# Designing a nanobody against a type 1 fimbrial protein

The target is a type 1 fimbrial protein from Morganellaceae, possibly a single domain of it. Its binding site consists mostly of β-strands, with a few adjoining loops.

Target sequence: MKDFTIKLIDCPVDTTVAVRFGGTRDASDRDILAIDQVSGGATNVGIALFEKDAVSQIKLYDDSQDVQITGTEINLDYVARYKATDAATPGPANGSAVYSIQYK

Starting nanobody (VHH): QVQLVESGGGLVQAGGSLRLSCTASGYTFSRYLMAWYRQAPGKERELVAAIYNDGTTNYADSVKGRFTISRDNTKNTVSLQMDSLKPEDTAVYYCNAARITFDSFGGDNFWGQGTQVTVSS

Predicted starting complex, target first:
């Protein structure tokens, strides 16, 4: 489990935002990210994304919960967890996501 | 060192068309979401269109059916074809590239300097 933060700068004040995450989907679970495919890498594991509470999953290509911006900068906090899709094997399990910001 | 350079803005009459282009350098373009945002004076910035690294697209409701986002990973460009333009489309349009990696907590959120689009009636 790993916390991560998206920092927004030069934001319009009193704006509501949400984040939509995307990327390469896991072959077995389309709601989570595939890890990078490298020699000797882990198998049967993907990366699931969550709200800050680490319980509310953010599915790929769905919007996160709305957050109201009260300043010109804001940190948006989320959680990434490895999720086994079958009997996982050890090894490197790096990954990435892409994202867009929904200003509401 | 990442650079995003927009082009194609200008003045056009209502009902007309423009094509915006954004050229990226200094990174692996194919690994990023590319997006167009716009902001008019006194208004909030809004997402206009996004194209994910897998080719999935997303559009604001106000532009669906009129705008088309595309990317060319071999030329490191993202384009926004804007048809049936309306005065309310007048804004500065910004190119954006965004990605996050989970091994270093490194997030990339790069913006161009913007290109003005003005639609007159």
């Amino acid at each position: 489990m790993k916390d991560f933060t998206i920092k927004l700068i030069d934001c319009p004040v009193d704006t509501t935002v949400a984040v939509r995450f995307g990327g390469t989907r896991d072959a077995s679970d389309r709601d989570i990210l595939a890890i990078d495919q490298v020699s000797g890498g882990a198998t049967n594991v993907g990366i699931a994304l969550f709200e800050k509470d680490a319980v509310s999953q953010i599915k790929l290509y769905d919007d996160s919960q709305d957050v109201q911006i009260t300043g010109t900068e804001i940190n948006l906090d989320y959680v990434a967890r490895y999720k086994a899709t079958d009997a996982a094997t050890p090894g490197p399990a790096n990954g990435s996501a892409v994202y867009s910001i929904q200003y509401k | 060192q990442v650079q995003l350079v927009e082009s194609g803005g200008g003045l056009v009459q209502a009902g007309g068309s423009l094509r915006l282009s954004c050229t990226a350098s200094g990174y692996t373009f194919s690994r990023y979401l590319m997006a167009w945002y716009r902001q008019a004076p006194g208004k909030e910035r809004e997402l206009v269109a996004a194209i994910y690294n897998d080719g999935t697209t997303n559009y604001a409701d106000s532009v669906k059916g009129r705008f088309t986002i595309s990317r060319d990973n071999t030329k490191n460009t993202v384009s926004l074809q804007m048809d049936s333009l309306k005065p309310e489309d007048t804004a500065v349009y910004y190119c954006n590239a965004a990605r996050i990696t989970f091994d270093s907590f490194g997030g990339d959120n790069f913006w161009g300097q913007g290109t003005q689009v003005t639609v007159s009636s």

Every structure here, and every gain, loss or tie, is calculated rather than measured. Residues are numbered sequentially along each chain, not by an antibody scheme.

At the start, the binder's CDR3 runs alongside target residues Gly95 to Tyr99, CDR1 and CDR2 sit around target Val98, and the framework meets target Ile101 and Tyr103. Each step makes substitutions in the parent sequence, meaning the best binder so far.

## CDR3 and the neighbouring strand

Problem (step 1): Is the Asp103Lys variant worth pursuing for binding?

Solution: No, it is predicted to bind worse, and the parent stays. Binder position 103, in CDR3, rests against target Asn94 with either charge. Elsewhere, binder Tyr52 loses its hydrogen bond to target Ser100 and binder Asn53 leaves target Val98, while binder Glu44 gains a hydrogen bond to target Thr15. The local contact does not explain the drop.

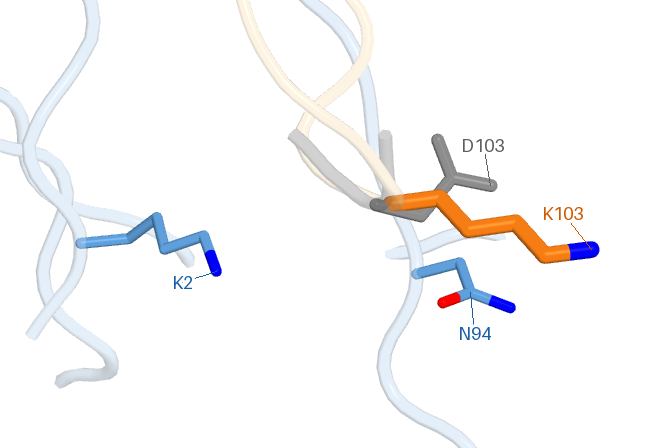
Asp103Lys near target Lys2 and Asn94, with the old side chain in gray, the new one in orange and target residues in blue. Throughout, dashed lines are the polar contacts of just the one model drawn; the text goes by what most predictions agree on, which may be fewer bonds.

Problem (step 2): Is the Ile100Asp variant a stronger or weaker binder than the parent sequence?

Solution: Far weaker, by prediction, so it is dropped. Binder Ile100 lies against target Phe4, Ala97 and Tyr99 and forms a backbone hydrogen bond with that alanine. With aspartate, the binder cannot be placed reliably. Burying a carboxylate among these largely nonpolar groups probably costs water contacts that nothing replaces.

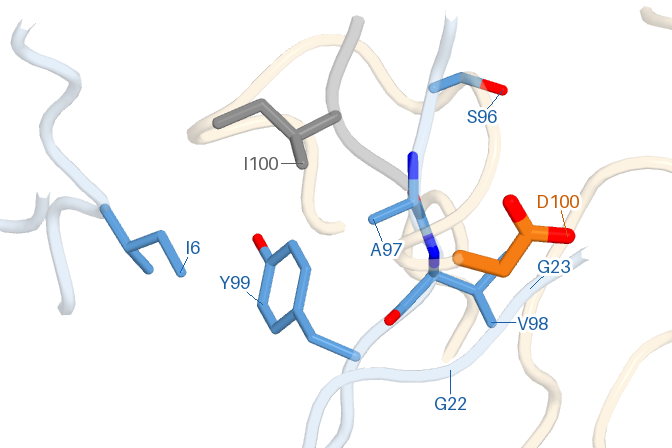
Ile100Asp laid onto the parent's pose, near target Ile6, Ala97, Val98 and Tyr99.

Problem (step 3): Is it correct to say that Asp108Pro+Asn109Gly outperforms the parent sequence?

Solution: Incorrect; it underperforms in the model and is set aside. Binder Asp108 grazes target Tyr99, and binder Asn109 brushes target Lys7, Leu8 and Tyr99. Proline makes no lasting contact, and glycine keeps only a faint one with Tyr99. Binder Tyr52 also loses its hydrogen bond to target Ser100, and binder Thr101 loosens from target Ser96. Either substitution could disturb CDR3, since proline restricts a backbone and glycine frees it.

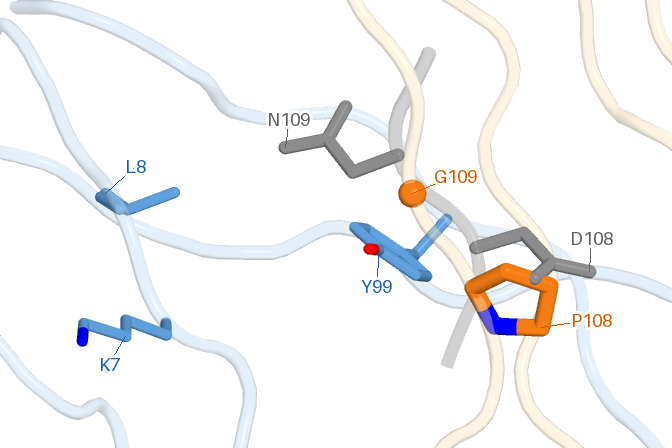
Asp108Pro+Asn109Gly beside target Lys7, Leu8 and Tyr99.

Problem (step 4): Does Leu33Phe+Ala98Leu improve complementarity at the interface?

Solution: No, predicted binding worsens sharply, and neither is kept. Binder Leu33, in CDR1, covers target Val98, Tyr99 and Ser100, while binder Ala98, in CDR3, meets the same tyrosine. Enlarging both leaves no dependable model of the complex. Crowding is plausible, though the pair does not reveal which substitution is responsible.

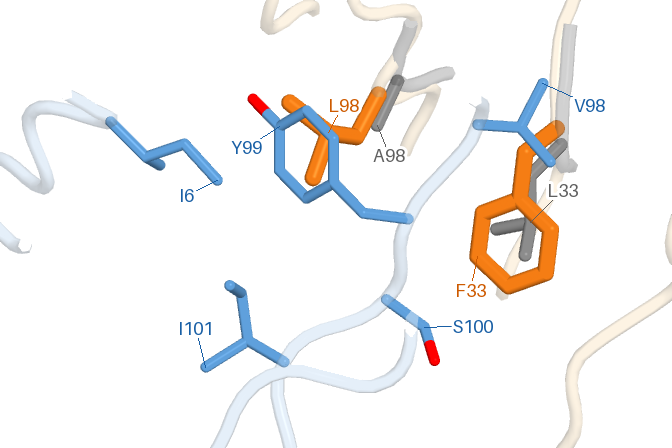
Leu33Phe+Ala98Leu laid onto the parent's pose, near target Val98, Tyr99 and Ser100.

Problem (step 5): Would Phe102Tyr be considered an affinity-maturing change?

Solution: No, it severely erodes predicted affinity and is discarded. Binder Phe102 fills a pocket lined by target Phe4, Leu33, Ile47, Leu49, Ala80, Gly95, Ser96 and Ala97, and its backbone hydrogen-bonds to that glycine. Tyrosine adds only a hydroxyl, yet the binder's placement becomes uncertain. The mostly hydrophobic pocket likely offers that group neither room nor a partner.

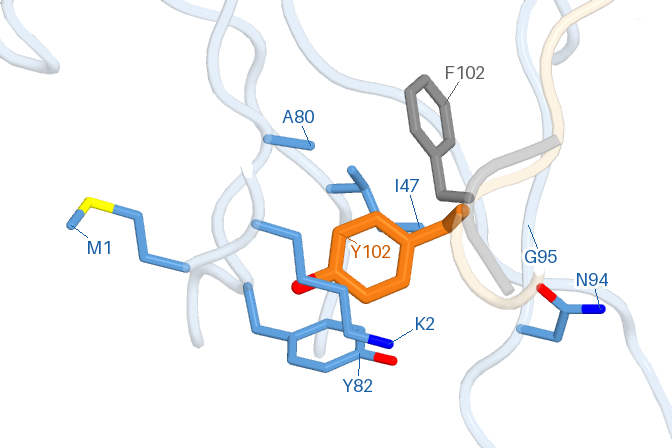
Phe102Tyr near target Ile47, Ala80, Tyr82 and Gly95.

Problem (step 6): Might Thr101Ser make this a weaker binder?

Solution: Not weaker; it is predicted to be stronger, and becomes the parent sequence. Binder Thr101 rests on target Ser96, whereas serine only skims target Gly95 and Ser96. Lighter contact does not explain a gain. Losing the methyl branch may help the flanking binder residues, Ile100 and Phe102, settle.

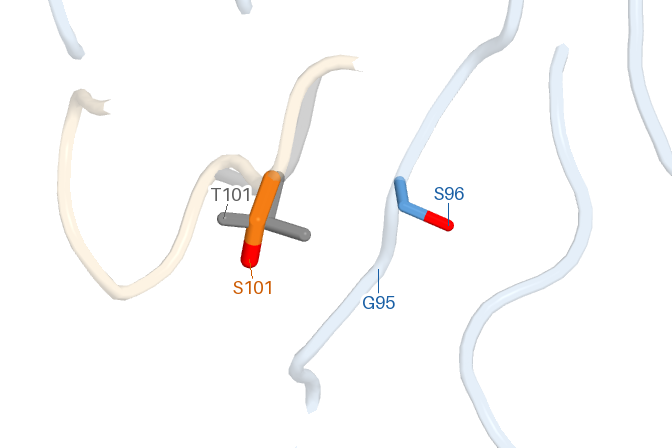
Thr101Ser beside target Gly95 and Ser96.

Problem (step 7): Is the Ala98Gly variant worth pursuing for binding?

Solution: No, computed binding is much worse, so alanine stays. Its methyl group sits against target Tyr99, while glycine hardly reaches target Val98 or Tyr99. Binder Arg99 loses a hydrogen bond to target Ser96 and contact with Val98, and binder Ile100 shifts from target Ala97 toward Ile6. The methyl may both fill a small space and steady the base of CDR3.

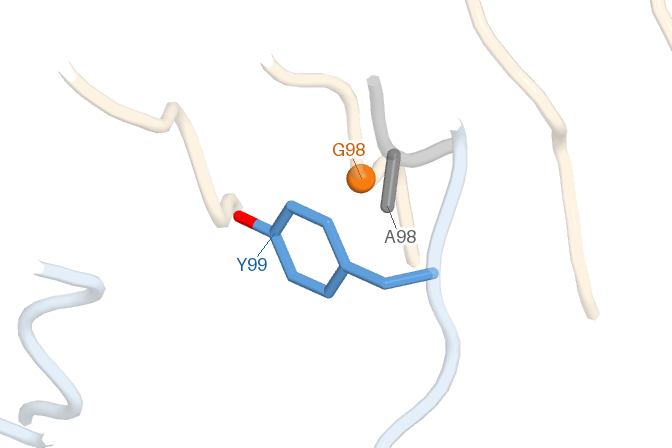
Ala98Gly beside target Tyr99.

Problem (step 8): Is Gly106Thr+Gly107Ala a stronger or weaker binder than the parent sequence?

Solution: Stronger, according to the model, and both substitutions join Ser101 in the parent. Neither CDR3 glycine holds a stable contact with the target. Thr106 makes none either, but Ala107 reaches target Ile6. Meanwhile, binder Tyr52, Thr56 and Arg99 lose contact with target Arg20, Tyr61 and Val98, respectively. The new nonpolar contact and a less flexible loop may outweigh those losses, but the credit belongs to the pair.

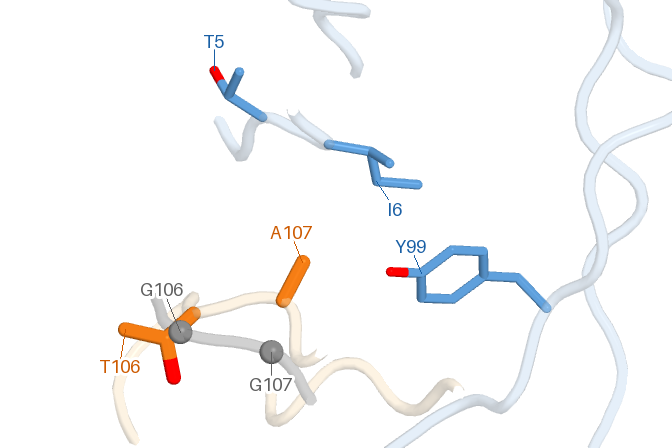
Gly106Thr+Gly107Ala near target Thr5, Ile6 and Tyr99.

## CDR1 and the surface around target Val98 and Tyr99

Problem (step 9): Is it correct to say that Tyr32Arg outperforms the parent sequence?

Solution: Incorrect; it is predicted to fall far short and is dropped. Either residue at this CDR1 position only grazes target Val98. However, binder Leu33 loses target Tyr99 and Ser100, and binder Ala107 loses target Ile6. New hydrogen bonds, from binder Glu44 to target Thr15 and between the backbones of binder Ala98 and target Tyr99, do not compensate. The ring of Tyr32 may support the binder's own loops.

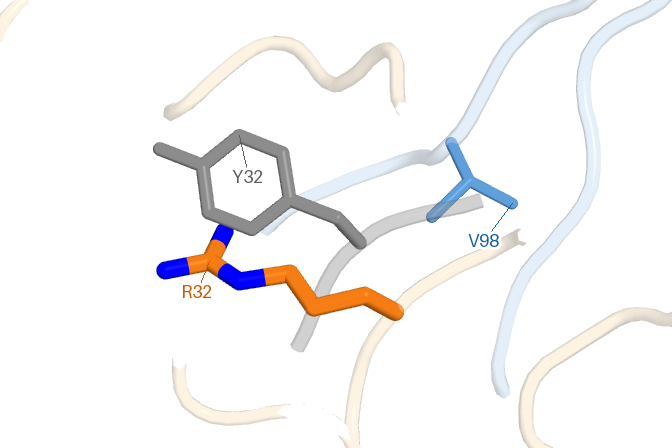
Tyr32Arg beside target Val98.

Problem (step 10): Does Arg31Thr+Tyr32Arg improve complementarity at the interface?

Solution: No, modelled binding is again far worse, and the parent stands. Both CDR1 positions remain in marginal contact with target Val98. Binder Ala107 again leaves target Ile6, and hydrogen bonds from binder Arg99 to target Ser96 and binder Asp108 to target Tyr99 disappear. Binder Ala98 gains its backbone bond to Tyr99, and Arg99 regains Val98. Tyr32Arg alone causes a large drop, and Thr31 does not rescue it.

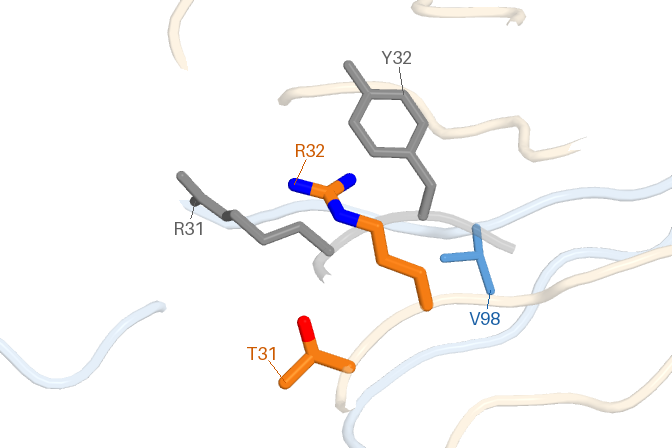
Arg31Thr+Tyr32Arg beside target Val98.

Problem (step 11): Would Asn109Phe be considered an affinity-maturing change?

Solution: No, predicted affinity stays about flat, so asparagine remains. Its faint contacts with target Lys7, Leu8 and Tyr99 give way to a ring lying against target Leu8, Tyr99 and Ile101. Binder Ile100 also picks up that tyrosine. The chemistry suits this nonpolar patch, but extra contact does not guarantee a better design.

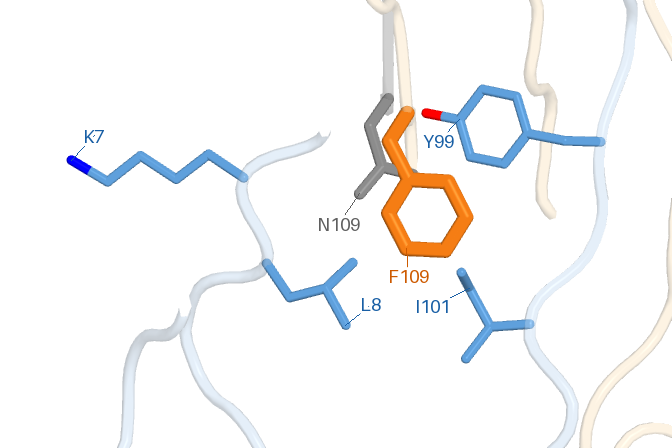
Asn109Phe near target Lys7, Leu8, Tyr99 and Ile101.

Problem (step 12): Might Leu33Arg make this a weaker binder?

Solution: Not weaker, just about equivalent in the model, and leucine is retained. Binder Leu33 covers target Val98, Tyr99 and Ser100. Arginine still lies along Val98 and Ser100, and hydrogen-bonds to that serine and the Tyr99 backbone. Binder Thr56 and Arg99 recover contact with target Tyr61 and Val98, respectively. Arginine's carbon chain probably stands in for leucine while its charged tip finds polar partners.

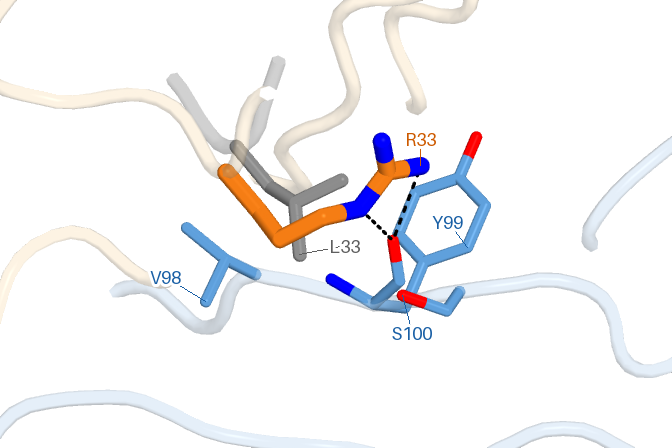
Leu33Arg beside target Val98, Tyr99 and Ser100.

## The pocket and the edges of the site

Problem (step 13): Is Asn58Arg+Phe102Pro worth pursuing for binding?

Solution: No, it is expected to bind worse and is not kept. In CDR2, binder position 58 trades a faint contact with target Arg20 for one with target Tyr61. Pro102 touches only target Ser96, giving up the pocket and the backbone bond to target Gly95. Other contacts shuffle, with binder Phe105 reaching target Ala80 and binder Leu33 leaving target Tyr99. Proline's small size and missing backbone NH are the likelier cause, though the substitutions are not separated.

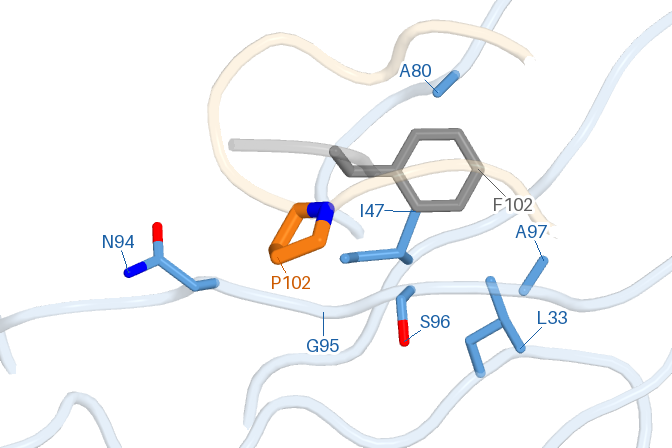
Phe102Pro near target Leu33, Ile47, Ala80, Gly95 and Ser96.

Problem (step 14): Is Asp103Lys, made on the current parent sequence, a stronger or weaker binder?

Solution: Stronger this time, by prediction, and it is carried forward. In this parent, binder Asp103 lies near target Asp36, pairing two negative charges. Lysine removes that pairing and keeps contact with target Asn94, although binder Arg99 loses its hydrogen bond to target Ser96. The starting design shows no such charge conflict, which may explain why the same substitution loses in step 1.

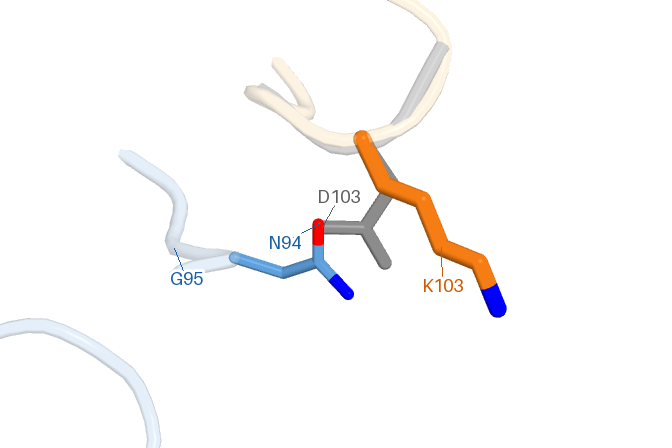
Asp103Lys beside target Asn94 and Gly95.

Problem (step 15): Is it correct to say that Phe105Pro+Asn109Lys outperforms the parent sequence?

Solution: Incorrect; its computed binding is worse, and the parent is unchanged. Binder Phe105 rests on target Lys2, while proline meets both Lys2 and Phe4. Binder Lys109 replaces light contacts with a hydrogen bond to the target Lys7 backbone and firmer contact with target Tyr99. The backbones of binder Phe102 and Lys103 also bond to target Lys2. These gains do not explain the decline; proline may strain CDR3.

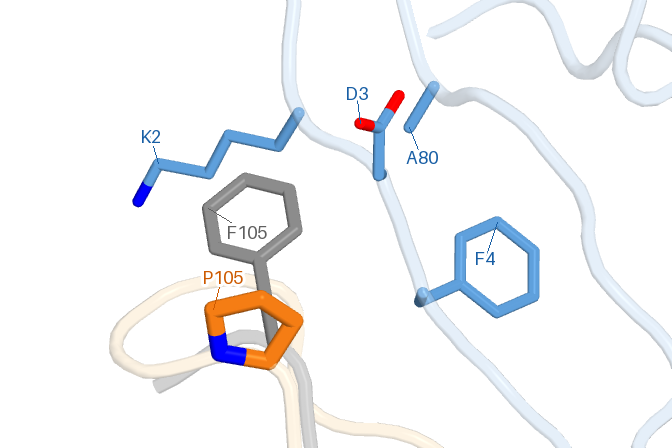
Phe105Pro near target Lys2, Asp3, Phe4 and Ala80.

Problem (step 16): Does Arg31Leu improve complementarity at the interface?

Solution: No, predicted binding is essentially unchanged, so arginine stays. Both side chains make only glancing contact with target Val98, suggesting that this CDR1 position is too peripheral for the swap to matter.

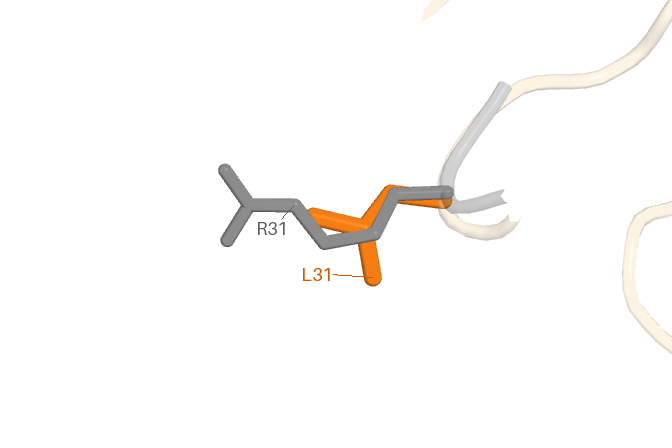
Arg31Leu, with no target residue close enough to be drawn.

## The whole interface

The best design is the one from step 14, carrying Thr101Ser+Asp103Lys+Gly106Thr+Gly107Ala, all in CDR3. It is predicted to bind far better than the starting nanobody, with a confidently modelled interface.

Final sequence: QVQLVESGGGLVQAGGSLRLSCTASGYTFSRYLMAWYRQAPGKERELVAAIYNDGTTNYADSVKGRFTISRDNTKNTVSLQMDSLKPEDTAVYYCNAARISFKSFTADNFWGQGTQVTVSS

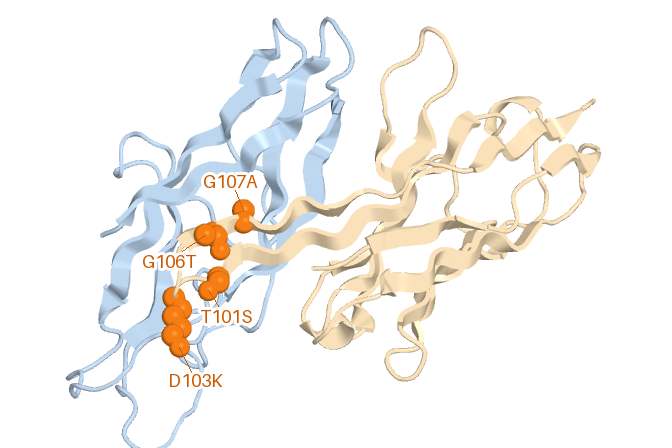
The final complex, with the target in pale blue, the binder in pale orange and side chains that differ from the start as orange spheres.

The predictions favor a CDR3 that pairs its backbone with target Gly95 and Ala97. Binder Phe102 fills the hydrophobic pocket, Ile100 supplies a nonpolar side chain against target Phe4, and Ala98 fits against target Tyr99. Outside CDR3, leucine or arginine suits binder position 33, and Tyr32 is best preserved. Binder Tyr37, Arg45 and Tyr52 also contact the target, but go untested.

Around that core, the predictions favor serine at binder position 101, the Thr106 and Ala107 pair, and, with those in place, lysine at 103. Binder position 31 tolerates leucine and 109 tolerates phenylalanine, without gain. They disfavor aspartate at 100, tyrosine at 102, glycine at 98, arginine at 32, and enlarging 33 and 98 together. Every variant with a new CDR3 proline also fares worse, though each carries a second substitution.